The target is dihydrofolate reductase from Pseudomonadota: MRISLVVAVAENGVIGADNDLPWRLKGDLKHFKATTMGKPIIMGRKTYDSIGKPLPGRTNIVMSRRAGGVPDGVVLVSSLEDAFKAAEATGADEACVTGGAEIYALALPYAHTLHYTCVHMDAEGDTLFPVFDQDEWTEVSSQRFEAGENDSAAFTILRFDRAGDPPRRY

The starting binder is a nanobody: EVQLVESGGGLVQPGGSLTLSCAASGFTLSDAVVAWYRQAPGKKRELVAYITSSGKTYYMKSVKGRFTISRDNAKNSVYLQMNSLRAEDTAVYYCAAKRRGRVFWYWGQGTLVTVSS

Structure prediction before any mutation:
Amino acid sequence: MRISLVVAVAENGVIGADNDLPWRLKGDLKHFKATTMGKPIIMGRKTYDSIGKPLPGRTNIVMSRRAGGVPDGVVLVSSLEDAFKAAEATGADEACVTGGAEIYALALPYAHTLHYTCVHMDAEGDTLFPVFDQDEWTEVSSQRFEAGENDSAAFTILRFDRAGDPPRRY
Amino acid sequence: EVQLVESGGGLVQPGGSLTLSCAASGFTLSDAVVAWYRQAPGKKRELVAYITSSGKTYYMKSVKGRFTISRDNAKNSVYLQMNSLRAEDTAVYYCAAKRRGRVFWYWGQGTLVTVSS
Repeated sequence: MRISLVVAVAENGVIGADNDLPWRLKGDLKHFKATTMGKPIIMGRKTYDSIGKPLPGRTNIVMSRRAGGVPDGVVLVSSLEDAFKAAEATGADEACVTGGAEIYALALPYAHTLHYTCVHMDAEGDTLFPVFDQDEWTEVSSQRFEAGENDSAAFTILRFDRAGDPPRRY
Repeated sequence: EVQLVESGGGLVQPGGSLTLSCAASGFTLSDAVVAWYRQAPGKKRELVAYITSSGKTYYMKSVKGRFTISRDNAKNSVYLQMNSLRAEDTAVYYCAAKRRGRVFWYWGQGTLVTVSS
């Protein structure tokens, strides 16, 4: 099973502050939905709580040490390895890691693909996307979108594929 | 071709001051975001401060009011003025720069700051 990360990152590397997104991007939301639909999604408890409900059409896998507090149908796991096993059990060819920062950092060594949205603004926050090496990743596609009527900024949707095998396997 | 070089690290007593410098070669810092990160022994690398191309700044809570990041585009350099240093500020300090419209950060090799009696 392939592992992808799906992330939006500001020009200064910020991905969030206090469980909130510091921007509004309708086109990136459409991209997120299109990229993740029909696939298992893996997220931390804080990211799930920020969304507030399970995302439809996708198996929602939530990493937490705390039991309970999720609806039936949400898969609660306590480790990244168990998250990958739960995703694989759906029969999917790909699982999408959707945040937050701790989950991205843990998952990045297993990832085959980065769906990376560059948001063309600086954002306040101390939460950054993990450092990754340019030599390990190949840019496969890039498409710029101008800011829509209610968008905070323009953005560029990039795809990176890992040049070789991921350094870690689950 | 592209290089970031930190300087100004060293040994200092608690309550002392240091100025870290980050000089770029092979590209201009005027349109880049520049950040200082630090890594203490056995700890994860953490963001300390950053300055945007427009001069907007951010500081982590534990250094706000003690550290000042500044930019000198004429010298293609960024500085971190560190005042009222504490033992917990002991770390290797890294300069990093992200060019506007680029995804990857350029990193320096780091400079050691030791705060000890």

The site combines target loops around Glu11, Asn12 and Asp122 to Asp133, a helical Gln134, and a hydrophobic patch of Tyr116, Phe132, Leu158 and Phe160. In the nanobody's CDR3 loop, Val103 and Phe104 rest on that patch, while Lys98 forms a salt bridge to Glu11. Its CDR2 reaches Asn12 through Tyr50.

Numbering is sequential along each chain, with no antibody scheme. Every binder residue named here falls between 33 and 107, and all others are the target's. Structures and binding outcomes alike are computed, with no experiment behind them.

The first mutant has aspartate in place of Tyr50 and leucine in place of Val103. Its predicted affinity comes out behind the start. Tyr50 had hydrogen-bonded to the target's Asn12 and Ala123 backbone, and Val103 had sat among aromatic rings. No reliable pose emerges to show what their replacements do.

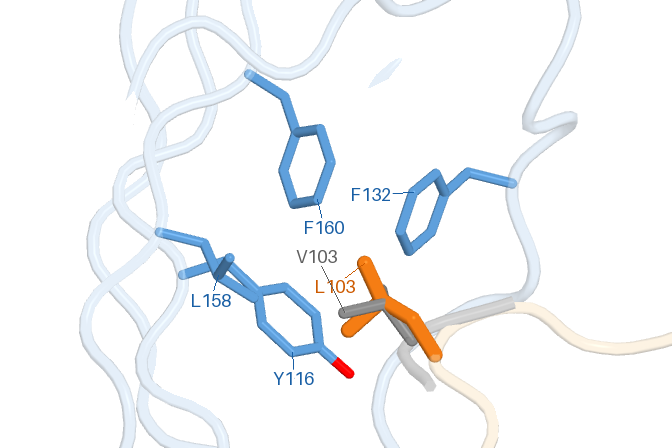
Leucine in place of Val103 near Tyr116, Phe132 and Phe160, with the old side chain gray, the new one orange and target residues blue. In every panel, a dashed line is a polar contact in that particular model; the text goes by what most predictions agree on, which may be fewer bonds.

Histidine in place of Val33, with glutamate in place of Val103, is expected to weaken binding. Val33, in CDR1, had touched the target's Asn12. The mutant cannot be placed with confidence, but burying a charge in the hydrophobic patch would probably be costly.

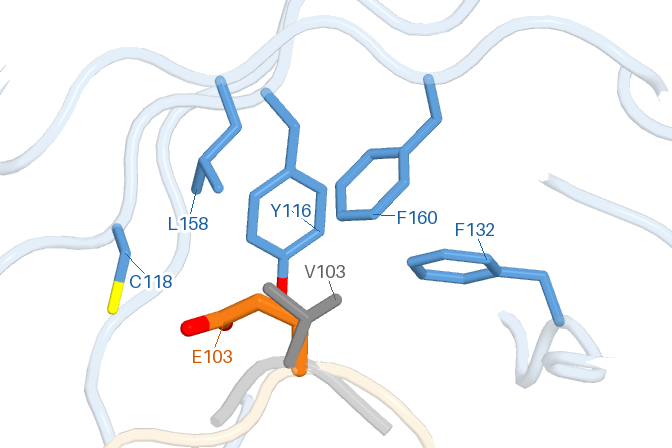
Glutamate in place of Val103, with the target's Tyr116, Phe132 and Phe160.

Prolines in place of Arg100 and Val103: predicted binding is up on the start. Pro100 only grazes the target's Glu11, where arginine had rested, while Pro103 keeps valine's aromatic partners and adds Leu158. Fuller packing or a stiffer loop may explain the gain. Both swaps carry forward.

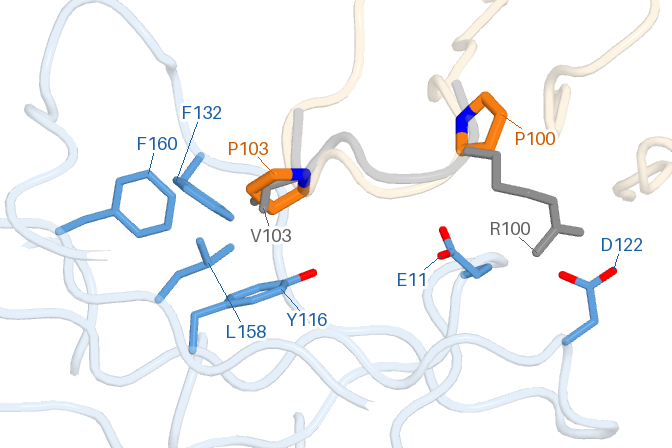
Prolines in place of Arg100 and Val103, with the target's Glu11, Tyr116 and Leu158.

With leucine in place of Gly101 and tyrosine in place of Phe104, modelled binding goes down sharply from the best design so far. Gly101's backbone had bonded to the target's Glu11, and Phe104 had nestled against Phe132, Asp133, Gln134 and Phe160. Crowding at either position is plausible, though there is no trustworthy pose to check.

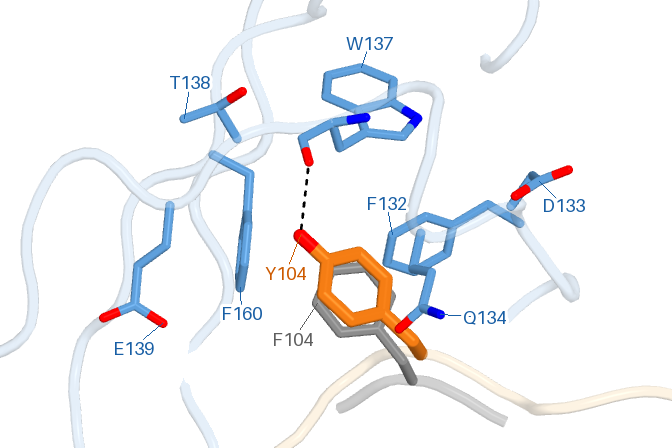
Tyrosine in place of Phe104, with the target's Phe132, Gln134 and Phe160.

In terms of predicted binding, leucine in place of Tyr50, tyrosine in place of Arg102 and threonine in place of Tyr106 are a step backward. Leu50 cannot make tyrosine's hydrogen bonds to the target's Asn12 and Gly125 backbone. Tyr102 trades a salt bridge with Glu139 for a hydrogen bond to Gln134, and Thr106 loses a faint touch on Gln134. The lost polar contacts may outweigh the new one.

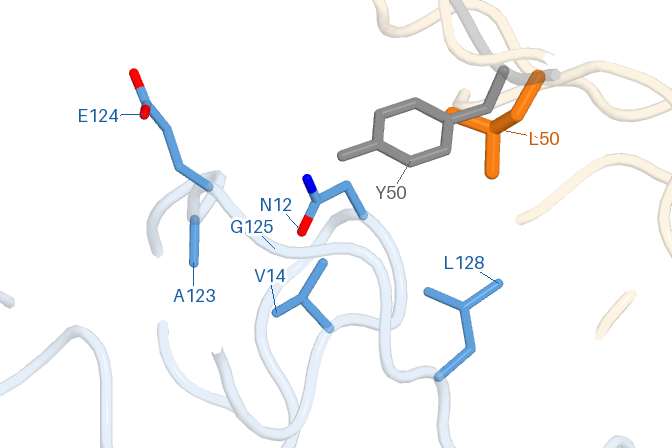
Leucine in place of Tyr50, with the target's Asn12, Gly125 and Leu128.

The computed affinity of a mutant with asparagine in place of Lys98 and threonine in place of Phe104 comes out far behind. Its pose is uncertain, but it gives up both a charge that paired with the target's Glu11 and a ring that covered the patch.

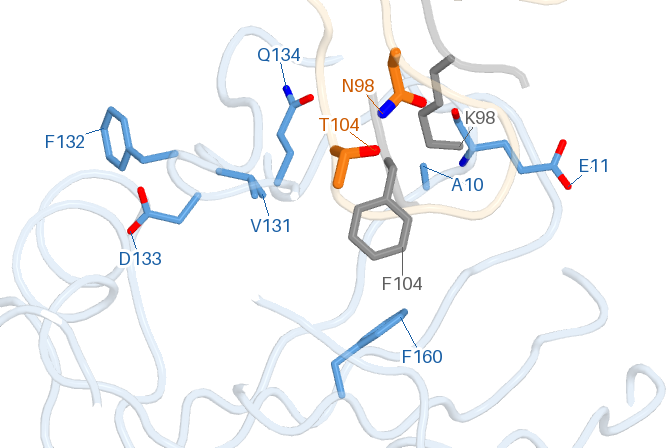
Asparagine in place of Lys98 and threonine in place of Phe104, with the target's Glu11 and Phe132.

Tyrosine in place of Gly101, with asparagine in place of Phe104, is expected to weaken binding greatly. No dependable structure results. Tyrosine may restrict a turn that glycine allowed, and a small amide offers the target's phenylalanines little nonpolar surface.

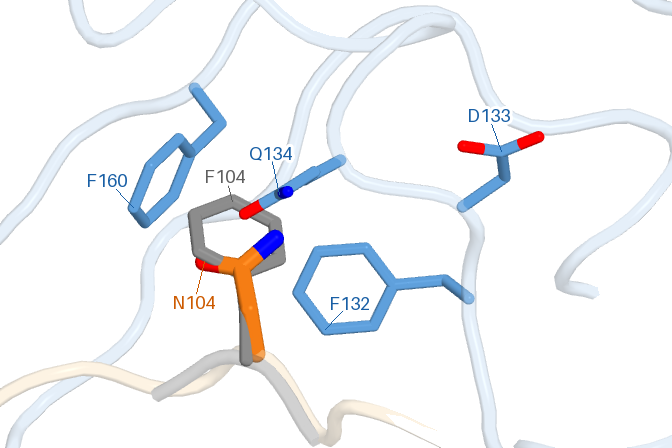
Asparagine in place of Phe104, with the target's Phe132 and Phe160.

Serines in place of Tyr50 and Phe104: predicted binding is far down, again without a settled pose. Serine is probably too short to stand in for tyrosine at the target's loops or for phenylalanine at the patch.

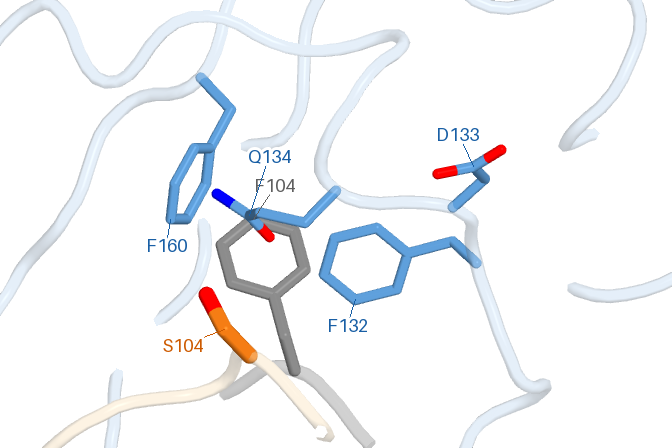
Serine in place of Phe104, with the target's Phe132, Asp133 and Phe160.

For modelled binding, asparagine in place of Tyr50 and tryptophan in place of Tyr106 are an improvement over the best design so far. Asn50 keeps a hydrogen bond to the target's Asn12 and exchanges Gly125 for Asp122, as suits an amide that both donates and accepts. The pose shifts, bringing framework Tyr37 and Leu47 onto Asn12. Trp106, like the tyrosine, only brushes Gln134, though that does not rule out a contribution. Both swaps are kept.

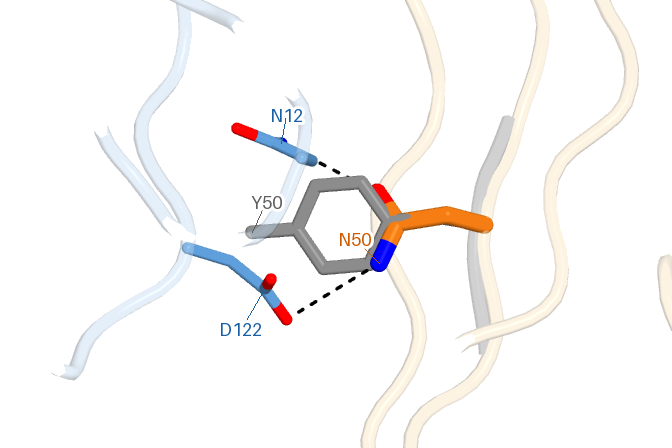
Asparagine in place of Tyr50, with the target's Asn12 and Asp122 and the old binder laid onto the new pose.

With glutamine in place of Trp105 and tyrosine in place of Trp106, predicted affinity comes out behind this new best. Position 105 leaves the target's Asn12 for Gln134, and Tyr106 finds no lasting partner. Pro103 loses Leu158, and Phe104 loses Phe132 and Asp133, suggesting a looser hold on the patch.

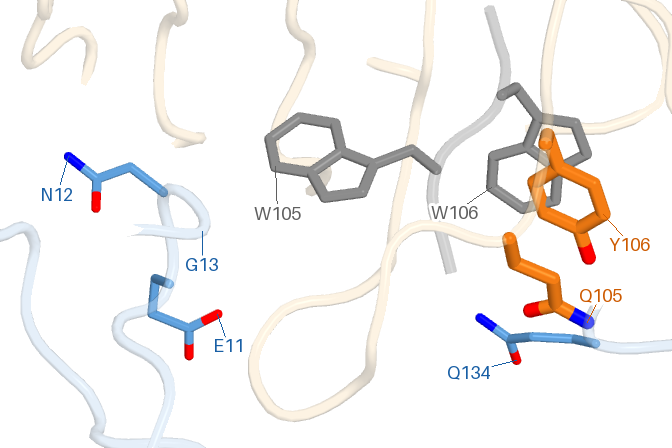
Glutamine in place of Trp105 and tyrosine in place of Trp106, with the target's Asn12 and Gln134.

Those same two swaps, plus lysine in place of Gly101, are expected to weaken binding greatly. Lys101 keeps the backbone bond to the target's Glu11 and leans on His120, but lies near Arg144, where like charges probably repel. Phe104 also slips off Phe132, Asp133 and Gln134.

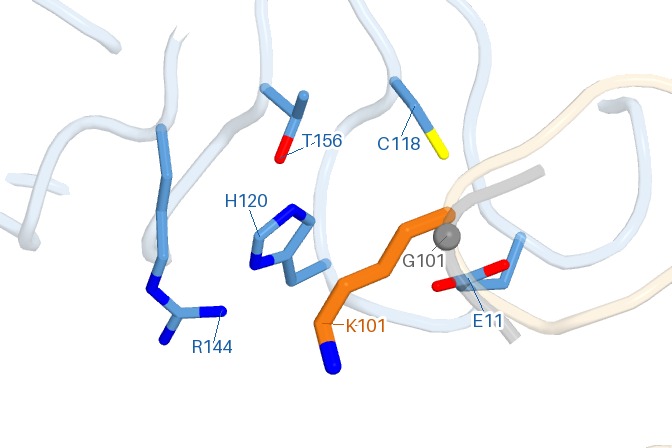
Lysine in place of Gly101, with the target's Glu11, His120 and Arg144.

Tyrosine in place of Asn50, histidine in place of Tyr58 and asparagine in place of Phe104: computed binding is far down. In a shifted pose, Tyr50 bonds to the target's Gly125 backbone, and position 58 moves from Glu124 to bond with Asp126. Asn104 retains only Gln134, and the framework leaves Asn12. The new hydrogen bonds apparently cannot repay these losses.

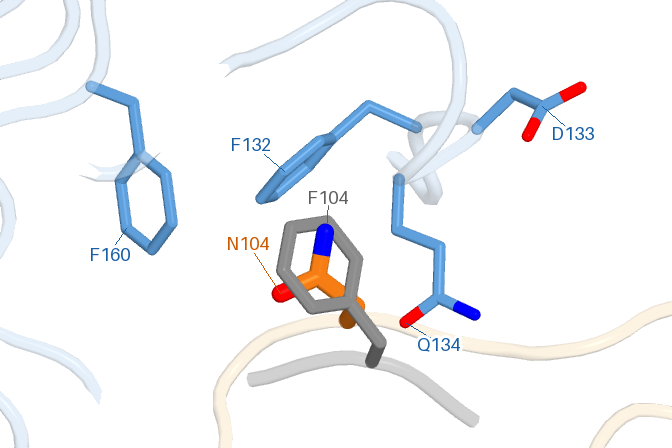
Asparagine in place of Phe104, with the target's Phe132, Gln134 and Phe160.

With tyrosine in place of Asn50 and glutamine in place of Trp105, predicted binding goes down steeply. Tyr50 still meets the target's Asn12 and Asp122, while Gln105 turns from Asn12 to Gln134. The cost may lie elsewhere in CDR3: Lys98 loses its bond to the Glu11 backbone, Pro103 loses Leu158, and Phe104 loses Phe132.

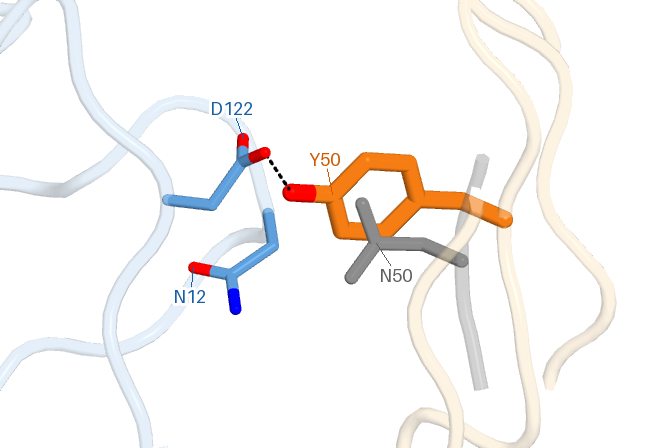
Tyrosine in place of Asn50, with the target's Asn12 and Asp122.

In terms of modelled binding, tyrosine in place of Arg102 and alanine in place of Pro103 are a long step backward. No convincing pose is found, but tyrosine cannot reproduce the salt bridge to the target's Glu139, and alanine would fill less of the patch.

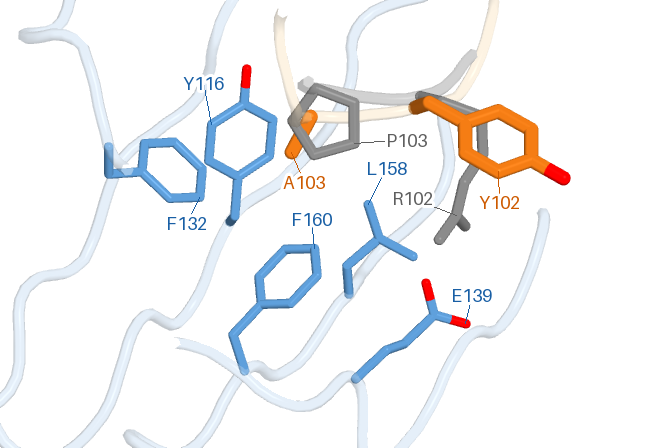
Tyrosine in place of Arg102 and alanine in place of Pro103, with the target's Tyr116, Glu139 and Phe160.

With tyrosine in place of Asn50, lysine in place of Gly101 and glutamine in place of Trp105, predicted affinity comes out ahead of the best design so far, and all three swaps are kept. The pose shifts, and Tyr50 leaves the target's Asn12 and Asp122 for Leu128 and the Gly125 backbone. Gln105 lies against Phe132 and pairs backbones with Gln134. Lys101 keeps the backbone bond to Glu11, adds a salt bridge to it and touches His120.

The other two swaps fared badly without lysine, so it makes the difference here. Yet it was no help alongside Asn50 and Tyr106, so its value seems to depend on a pose that pairs its charge with Glu11.

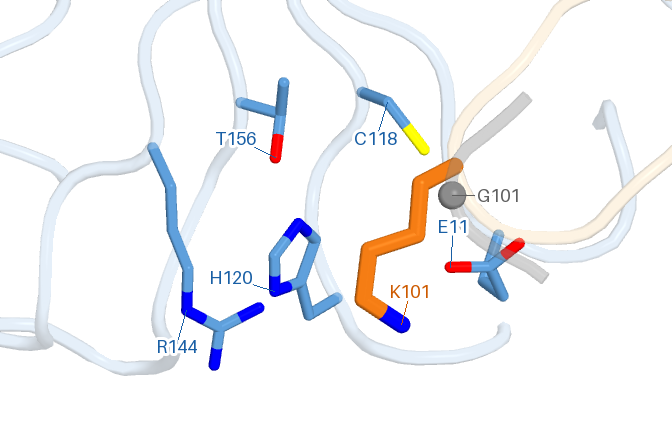
Lysine in place of Gly101, with the target's Glu11, His120 and Arg144.

That mutant is the best overall: EVQLVESGGGLVQPGGSLTLSCAASGFTLSDAVVAWYRQAPGKKRELVAYITSSGKTYYMKSVKGRFTISRDNAKNSVYLQMNSLRAEDTAVYYCAAKRPKRPFQWWGQGTLVTVSS

It differs from the start at Pro100, Lys101, Pro103, Gln105 and Trp106. It is predicted to bind far better, with moderate confidence in the modelled interface.

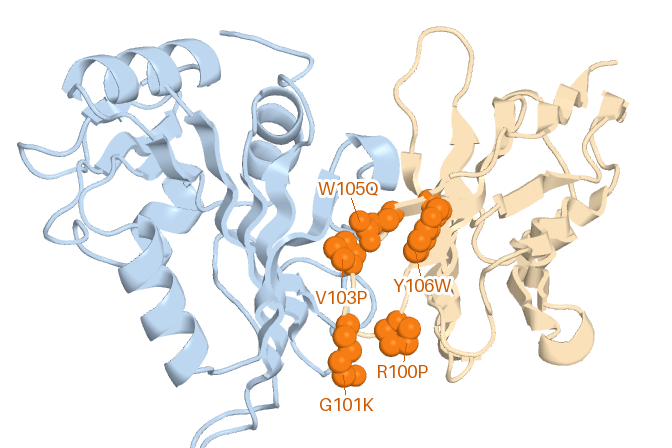
The final complex, with the target pale blue, the binder pale orange and side chains that differ from the start as orange spheres.

Against this target, the predictions favor a CDR3 with a hydrophobic center and well-placed positive charges. On the binder, that means a compact proline at 103 for the aromatic patch, lysines at 98 and 101 for the target's Glu11, and arginine at 102 for Glu139. They also favor keeping Phe104, which ends up against Leu128 and Val131, its backbone bonded to Phe132. Every mutant replacing it fares far worse, although none changes it alone.

Around that center, the predictions favor a hydrogen-bonding tyrosine or asparagine at 50, depending on the pose, and tryptophan at 106 beside the target's Gln134. Gln105 succeeds only together with Tyr50 and Lys101. The things to avoid appear to be charge in the hydrophobic patch, small polar residues at 104, lysine close to the target's Arg144, and neighboring swaps that loosen the hold of Pro103 and Phe104 without giving CDR3 a firm new footing.